A tryptophan on one strand of the target offered a broad aromatic face to the binder, and the site ran from there across neighbouring strands and loops to a helix bearing acidic side chains. The target was DNA binding protein VP5, from Gokushovirinae environmental samples, and the binder was a helical miniprotein of 90 residues. Every structure and outcome described here was computed rather than measured.

Target sequence: MARYLVCAVRDAAIKAFNTPMYFRTREEAIRSFGDAVRDSKNADFANHASDYSMWYLGDWDDNGSLSPLSSPDCLIQAVDCLERISS

Starting binder sequence: SMSKKQLIKLIIDQLEMDIAFLEQKGEEFAPFAEELKEFLEKIKNGDDEEAIKEIEKVVEFYEKNKDSGFPFKLQANSIKNILEEIKEKS

Folding the sequences together gives this model.
């Protein structure tokens, strides 16, 4: 089974994914993305939140195999992170 | 479960992708890519202890530059989670 999730931020304005990264669970990815959105003075996330979302792209397992999903799975949008209080 | 060396390799792969992305994003981000290359060389050429120390410096570098227009904070959070697992195996 997957050991790490391969995730990436999608920028809808350019219809492209940024560099991928790894998280252990969907909740970890969502929390980390939300922290970055809320804490970032990066104008892109805060000023253009409607363009950014976090996606689950595939699995990386302990056999060293990368297994892409048949289609990317959107976990959360940046706008929703701005409405949420950190749990 | 992933070994310490496999987890370090995962971070190396992440850094190589970040470097490539920064180089393509524009000249204003090239200095960040060059700094990361220096960290990456030490991570690749050092033992596990040296690699861990250099990865901690990468996290600090990312956090200091979170306002640069590249989402260093998010990348730092990802690397920190992997680093925590590495330290649990010490």
């Amino acid at each position: 089974m997957a050991r790490y999730l391969v995730c990436a931020v999608r920028d809808a304005a350019i219809k492209a994914f940024n560099t991928p990264m790894y998280f252990r669970t969907r909740e970890e990815a969502i929390r980390s993305f939300g922290d970055a959105v809320r804490d970032s003075k990066n104008a892109d996330f805060a000023n253009h939140a409607s363009d950014y979302s976090m996606w689950y792209l595939g699995d990386w397992d302990d056999n060293g195999s990368l297994s892409p999903l048949s289609s990317p799975d959107c976990l959360i949008q940046a706008v929703d992170c701005l409405e949420r209080i950190s749990s | 479960s992933m070994s310490k060396k496999q987890l370090i390799k995962l971070i190396i792969d992440q850094l190589e992708m970040d470097i490539a992305f920064l180089e393509q994003k524009g000249e204003e981000f090239a200095p960040f890519a060059e700094e990361l290359k220096e960290f990456l060389e030490k991570i690749k050429n050092g033992d596990d202890e040296e690699a861990i120390k250099e990865i901690e410096k990468v996290v600090e570098f990312y956090e200091k530059n979170k306002d640069s227009g590249f989402p260093f904070k998010l990348q730092a959070n990802s690397i920190k989670n992997i680093l925590e697992e590495i330290k649990e195996k010490s």

Each mutant was built on the best design so far, called the baseline, and compared with it.

## Mutant 1: L7K/D67L/L74M

Relative to the baseline, L7K/D67L/L74M was predicted to weaken the association. Binder L7 had rested against target Y4, D67 had hydrogen-bonded to the backbone of target K41, and L74 had nestled among target M21, S32, F33 and M54. The mutant could not be placed reliably, so its new contacts were unknown, and it was set aside.

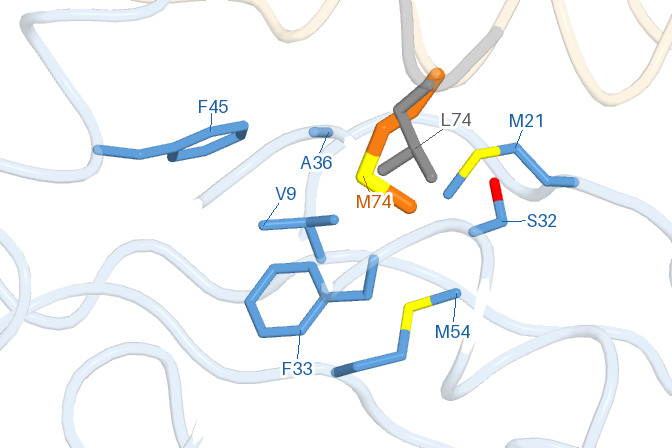
L74M near target M21, S32, F33 and M54, with the old side chain gray, the new one orange and target residues blue. Each close-up shows one of several predicted models, with close polar atoms joined by dashes; only those that persist from model to model count as bonds in the text.

## Mutant 2: L7F/L74S/I82V

For L7F/L74S/I82V, predicted affinity fell sharply. Again no dependable binding arrangement emerged. Serine probably left the largely nonpolar pocket around binder position 74 underfilled, but the other replacements also changed residues lying against target Y4, so the loss could not be apportioned.

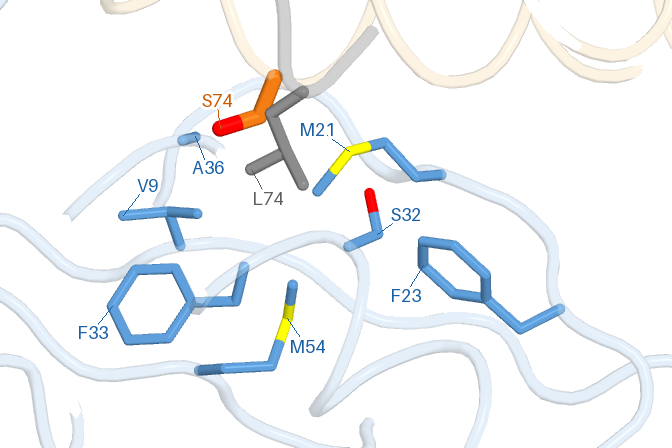
L74S with target M21, F23, S32, F33 and M54.

## Mutant 3: L74M

The predicted affinity of L74M was lower than that of the baseline. This single replacement was enough to leave the binder's placement uncertain. Methionine is hydrophobic too, but longer and more flexible, which suggested that the pocket at target M21 and F33 favored the branched shape of leucine. L74 stayed.

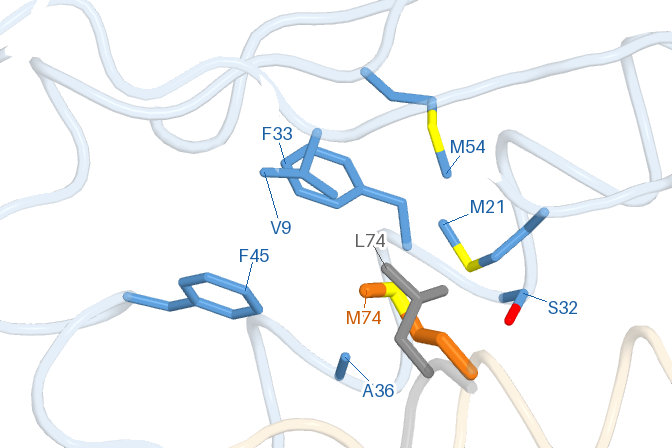
L74M with target M21, S32, F33 and M54.

## Mutant 4: N81D

N81D made essentially no difference to computed complex formation. Binder N81 had hydrogen-bonded to target E28. Aspartate instead formed a salt bridge with target R24 and a hydrogen bond to its backbone, while bringing a negative charge close to E28. Attraction and repulsion may have cancelled, and the baseline stood.

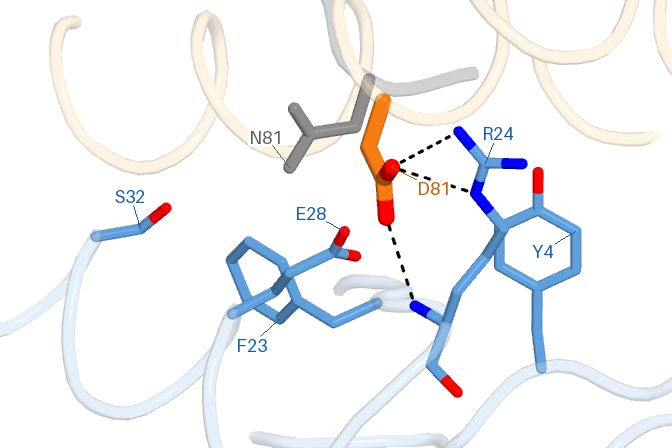
N81D with target R24 and E28.

## Mutant 5: N77T

With N77T, modelled binding improved. Binder N77 had hydrogen-bonded to the backbone of target S32, whereas threonine only grazed target F23 and S32. Nearby, binder Q75 gained hydrogen bonds to target T19 and the backbone of P20. The more compact side chain may have let the helix settle differently. This mutant became the baseline.

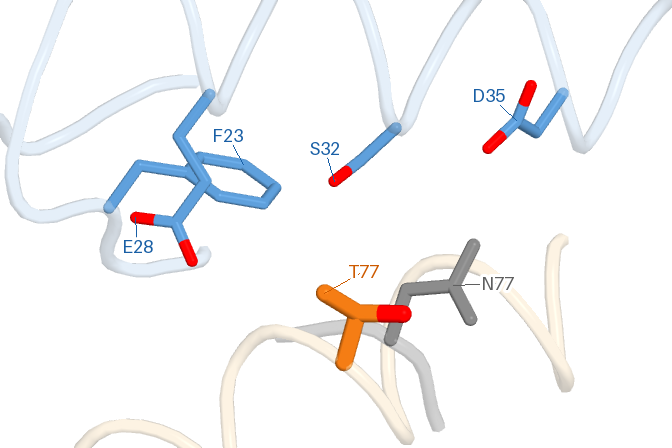
N77T with target F23 and S32.

## Mutant 6: D67I/I82T/E88A

Introduced into the baseline, D67I/I82T/E88A produced a large predicted loss of binding. Binder D67 had been marginal to the interface and E88 had no lasting contact, but I82 had lain against target Y4 and Y22. A smaller, polar threonine beside those rings was a plausible cause, although no reliable complex emerged to support this.

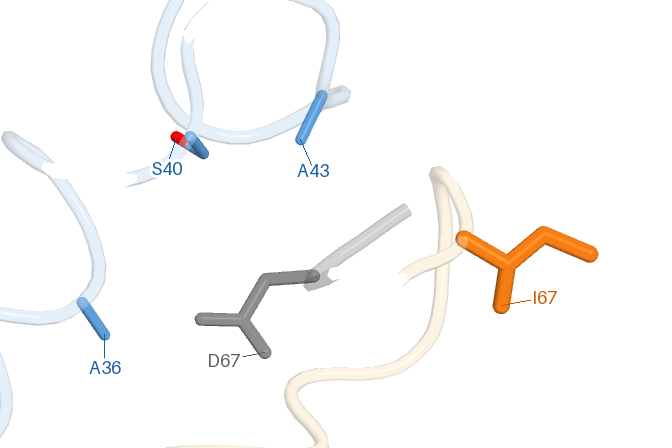
D67I, superimposed on the baseline's pose, with target A36, S40 and A43.

## Mutant 7: L10M/D47N/N81D

Compared with the baseline, L10M/D47N/N81D weakened the predicted association. Methionine at binder position 10 kept leucine's contacts with target Y22 and W60 and added Y4, while position 47 stayed out of contact. D81 again sat near target E28, this time without a salt bridge to R24, and binder E85 lost its salt bridge to target R3. Poorer charge pairing may have outweighed the added packing.

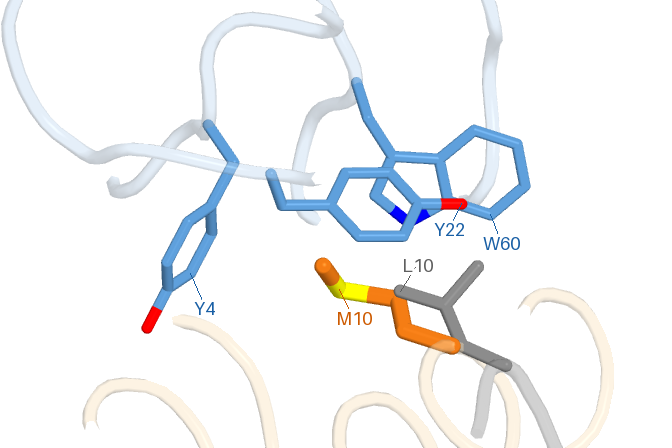
L10M with target Y4, Y22 and W60.

## Mutant 8: F70I/P71D/Q75A

For F70I/P71D/Q75A, predicted affinity rose. Binder F70 had only skimmed target N18 and T19, whereas isoleucine packed against the aromatic target residues F45 and Y52. D71 gave up proline's contact with F45 but hydrogen-bonded to target N18. A75 surrendered the hydrogen bonds that glutamine had made.

The new arrangement matched a nonpolar side chain to rings and a polar one to an amide, which may explain the gain. All three replacements were carried forward, with none individually credited.

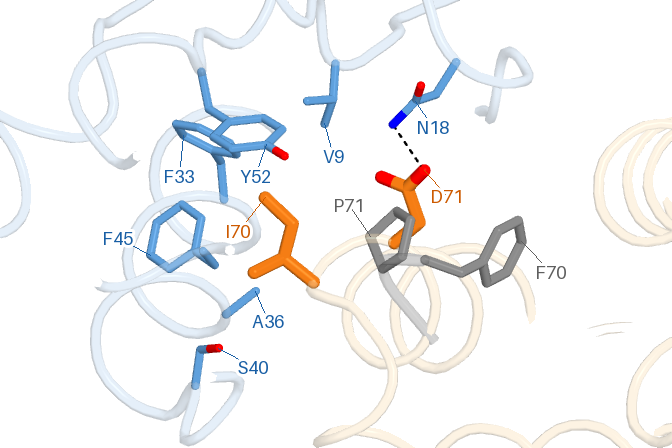
P71D and F70I with target N18, F33, F45 and Y52.

## Mutant 9: Q6T/Q14S/K73Y

The Q6T/Q14S/K73Y mutant had a higher predicted affinity than the baseline. Binder K73 had packed against target A36; tyrosine lay across D35, A36 and D39 and hydrogen-bonded to D39. A ring tipped with a hydroxyl seemed well suited to this partly acidic helix surface.

Meanwhile binder T6 packed against target W60 and D62, which glutamine had scarcely engaged, and S14 contacted target Y22 in place of M21. Any of these could have contributed, and the mutant became the baseline.

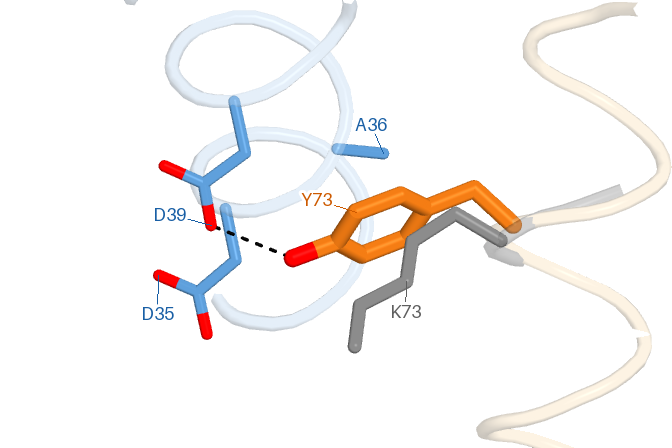
K73Y with target D35, A36 and D39.

## Mutant 10: K9E/M17S/N81G

The computed effect of K9E/M17S/N81G on complex formation was negligible. Binder position 9 had no lasting contact before or after, and S17 still touched target P20, as methionine had. G81 gave up the hydrogen bond to target E28, so that bond appeared dispensable in this setting. The replacements were not retained.

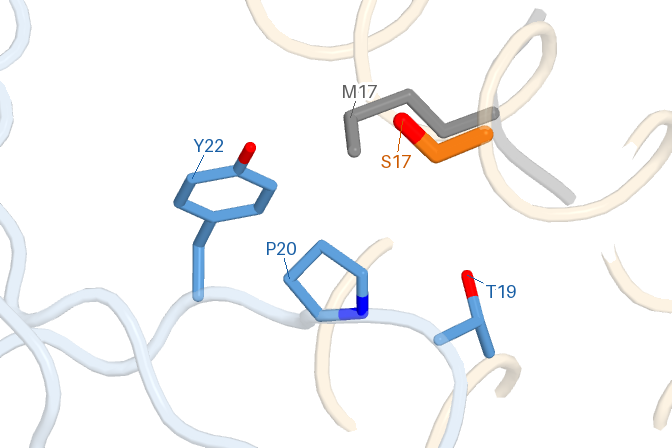
M17S with target T19, P20 and Y22.

## Mutant 11: M17S/D48I/N81G

With M17S/D48I/N81G, modelled binding became much worse. Binder S17 now only brushed target T19 and P20, and G81 again lacked the bond to target E28. The mutant differed from the previous one only in carrying D48I and lacking K9E, yet neither position steadily touched the target. The contacts did not explain so large a drop; an indirect effect on the binder's fold was possible.

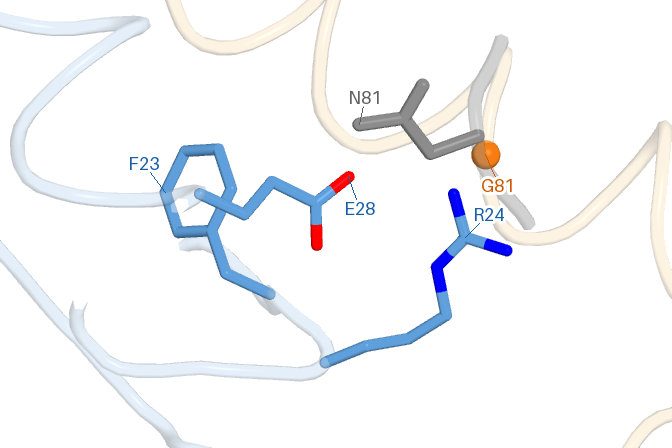
N81G with target F23, R24 and E28.

## Mutant 12: M17I/Y73W/T77V

Placed in the baseline, M17I/Y73W/T77V caused a large loss of predicted binding. Binder W73 still covered target D35 and A36 but, lacking tyrosine's hydroxyl, no longer engaged D39. I17 added target T19 to its contact with P20, and V77 was as peripheral as threonine. The lost hydrogen bond was the most visible suspect, though it was not tested alone.

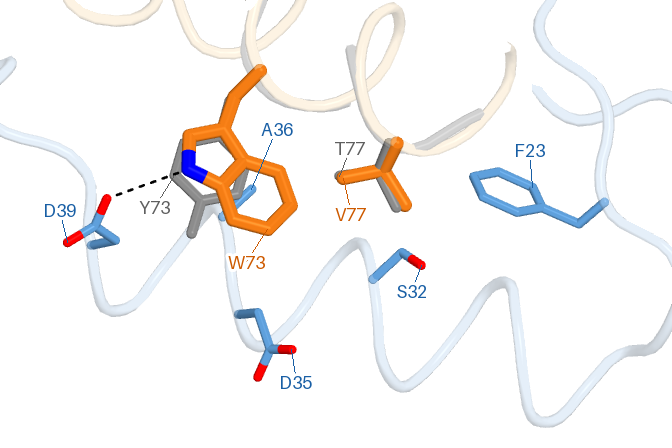
Y73W and T77V with target F23, S32, D35, A36 and D39.

## Mutant 13: I11V/D13L/F32Y

Relative to the baseline, I11V/D13L/F32Y was predicted to strengthen the association. Binder D13 had made no lasting contact, but leucine packed against target W60, and binder K9 joined it there. Covering the indole ring with nonpolar atoms was a likely benefit. Binder positions 11 and 32 remained out of contact, though they could have acted indirectly. All three replacements entered the baseline.

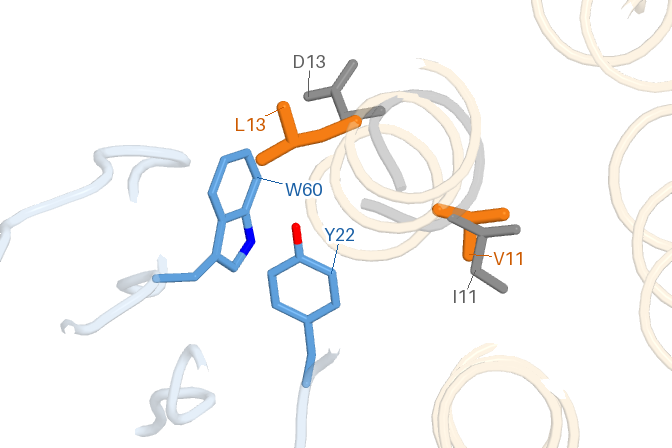
D13L and I11V with target Y22 and W60.

## Mutant 14: M17L/D18E/I70V

For M17L/D18E/I70V, predicted affinity went down. Binder I70 had by now come to lie against target F33, A36, V37 and F45; the shorter valine reached only A36 and F45. E18 lost the hydrogen bonds that aspartate had made to target T19, while L17 preserved the contact with P20. Side-chain length seemed to matter at positions 18 and 70, but the effects were not separated.

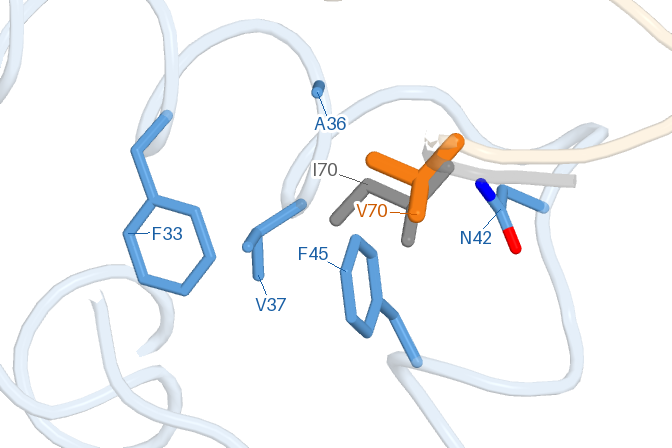
I70V with target F33, A36, V37 and F45.

## Mutant 15: F21W/D67P/I82P

The predicted affinity of F21W/D67P/I82P was far below that of the baseline. Binder F21 had contacted target N18 and T19, D67 had contacted K41 and N42, and I82 had contacted Y4. No trustworthy complex was obtained. Both prolines fell in helices, where they cannot donate a backbone hydrogen bond, so distortion of the binder was a reasonable explanation.

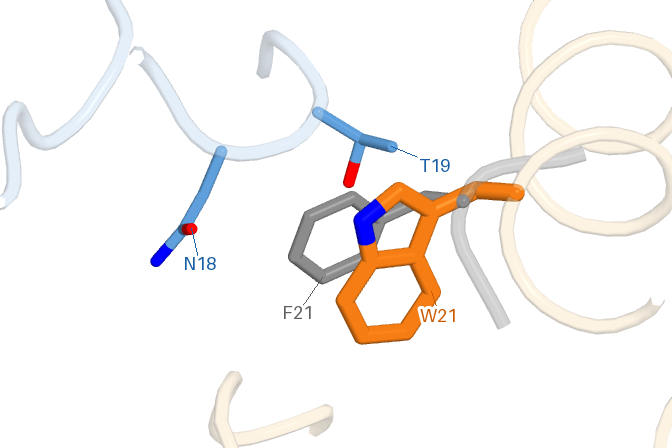
F21W with target N18 and T19.

## Mutant 16: K9E/Y73M/S78V

The computed consequence of K9E/Y73M/S78V was a large loss in complex formation. The binder shifted on the target. Its M73 left target D35, A36 and D39 for N42, D44 and F45. V78 packed against target M21 and F23 but could not reproduce serine's hydrogen bond to the Y22 backbone. Binder positions 2, 6 and 9 all lost contact with target W60. Removing both hydroxyl groups may have released the binder from its alignment.

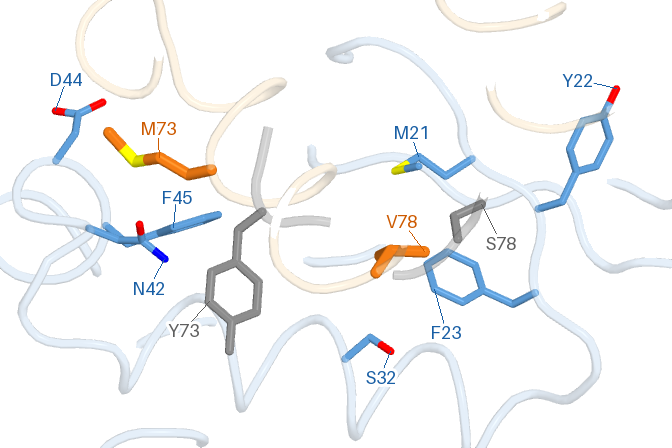
Y73M and S78V with target M21, Y22, F23, N42, D44 and F45.

## Mutant 17: L7H/D18M/F21D

With L7H/D18M/F21D, modelled binding worsened. Binder H7 kept leucine's packing against target Y4 and added a hydrogen bond, although binder E85 lost its own bond to that tyrosine. M18 touched target T19 without aspartate's hydrogen bonds, and D21 lost phenylalanine's contact with target N18. A looser hold on this loop may have caused the decline.

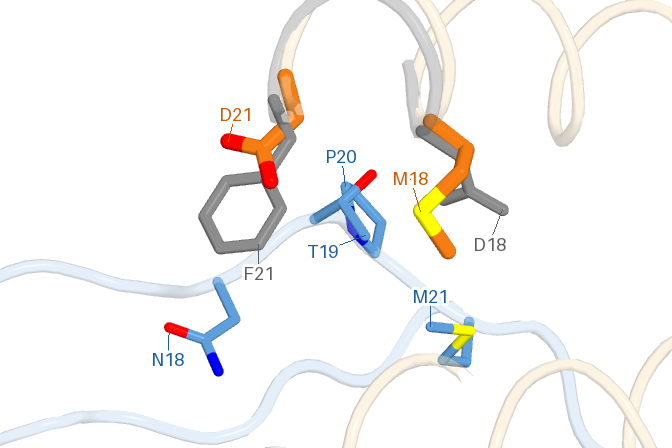
D18M and F21D with target N18, T19, P20 and M21.

## What the predictions favored

The best design was mutant 13, which carried Q6T/I11V/D13L/Q14S/F32Y/F70I/P71D/K73Y/Q75A/N77T. It was predicted to bind far better than the starting design, with a confidently modelled interface.

Final binder sequence: SMSKKTLIKLVILSLEMDIAFLEQKGEEFAPYAEELKEFLEKIKNGDDEEAIKEIEKVVEFYEKNKDSGIDFYLAATSIKNILEEIKEKS

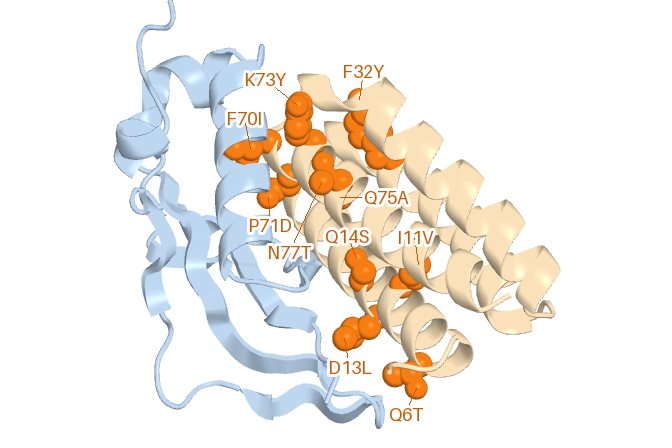
The final complex, with the target pale blue, the binder pale orange and the side chains that differ from the start as orange spheres.

The predictions favored nonpolar side chains in two regions. Binder L74 filled the pocket of target M21, S32, F33, A36 and M54, with I70 beside it against F33, V37 and F45. In the other region, binder M2, T6, K9, L10 and L13 covered target W60, while L7, L10 and I82 met Y4.

Around this packing, the favored design placed polar groups within hydrogen-bonding reach of the target: the hydroxyl of binder Y73 at target D39, that of S78 at the Y22 backbone, and the short carboxylates of D18 and D71 at T19 and N18. Compact threonine was preferred to asparagine at position 77, whereas position 81 could tolerate aspartate or glycine in some settings.

The clearest replacement to avoid was methionine at binder position 74. On the weaker evidence of combined replacements, the predictions also argued against shrinking positions 70, 74 or 82, removing the hydroxyls at 73 and 78, replacing D18, putting proline into the helices, or placing an acid near target E28 without a compensating salt bridge.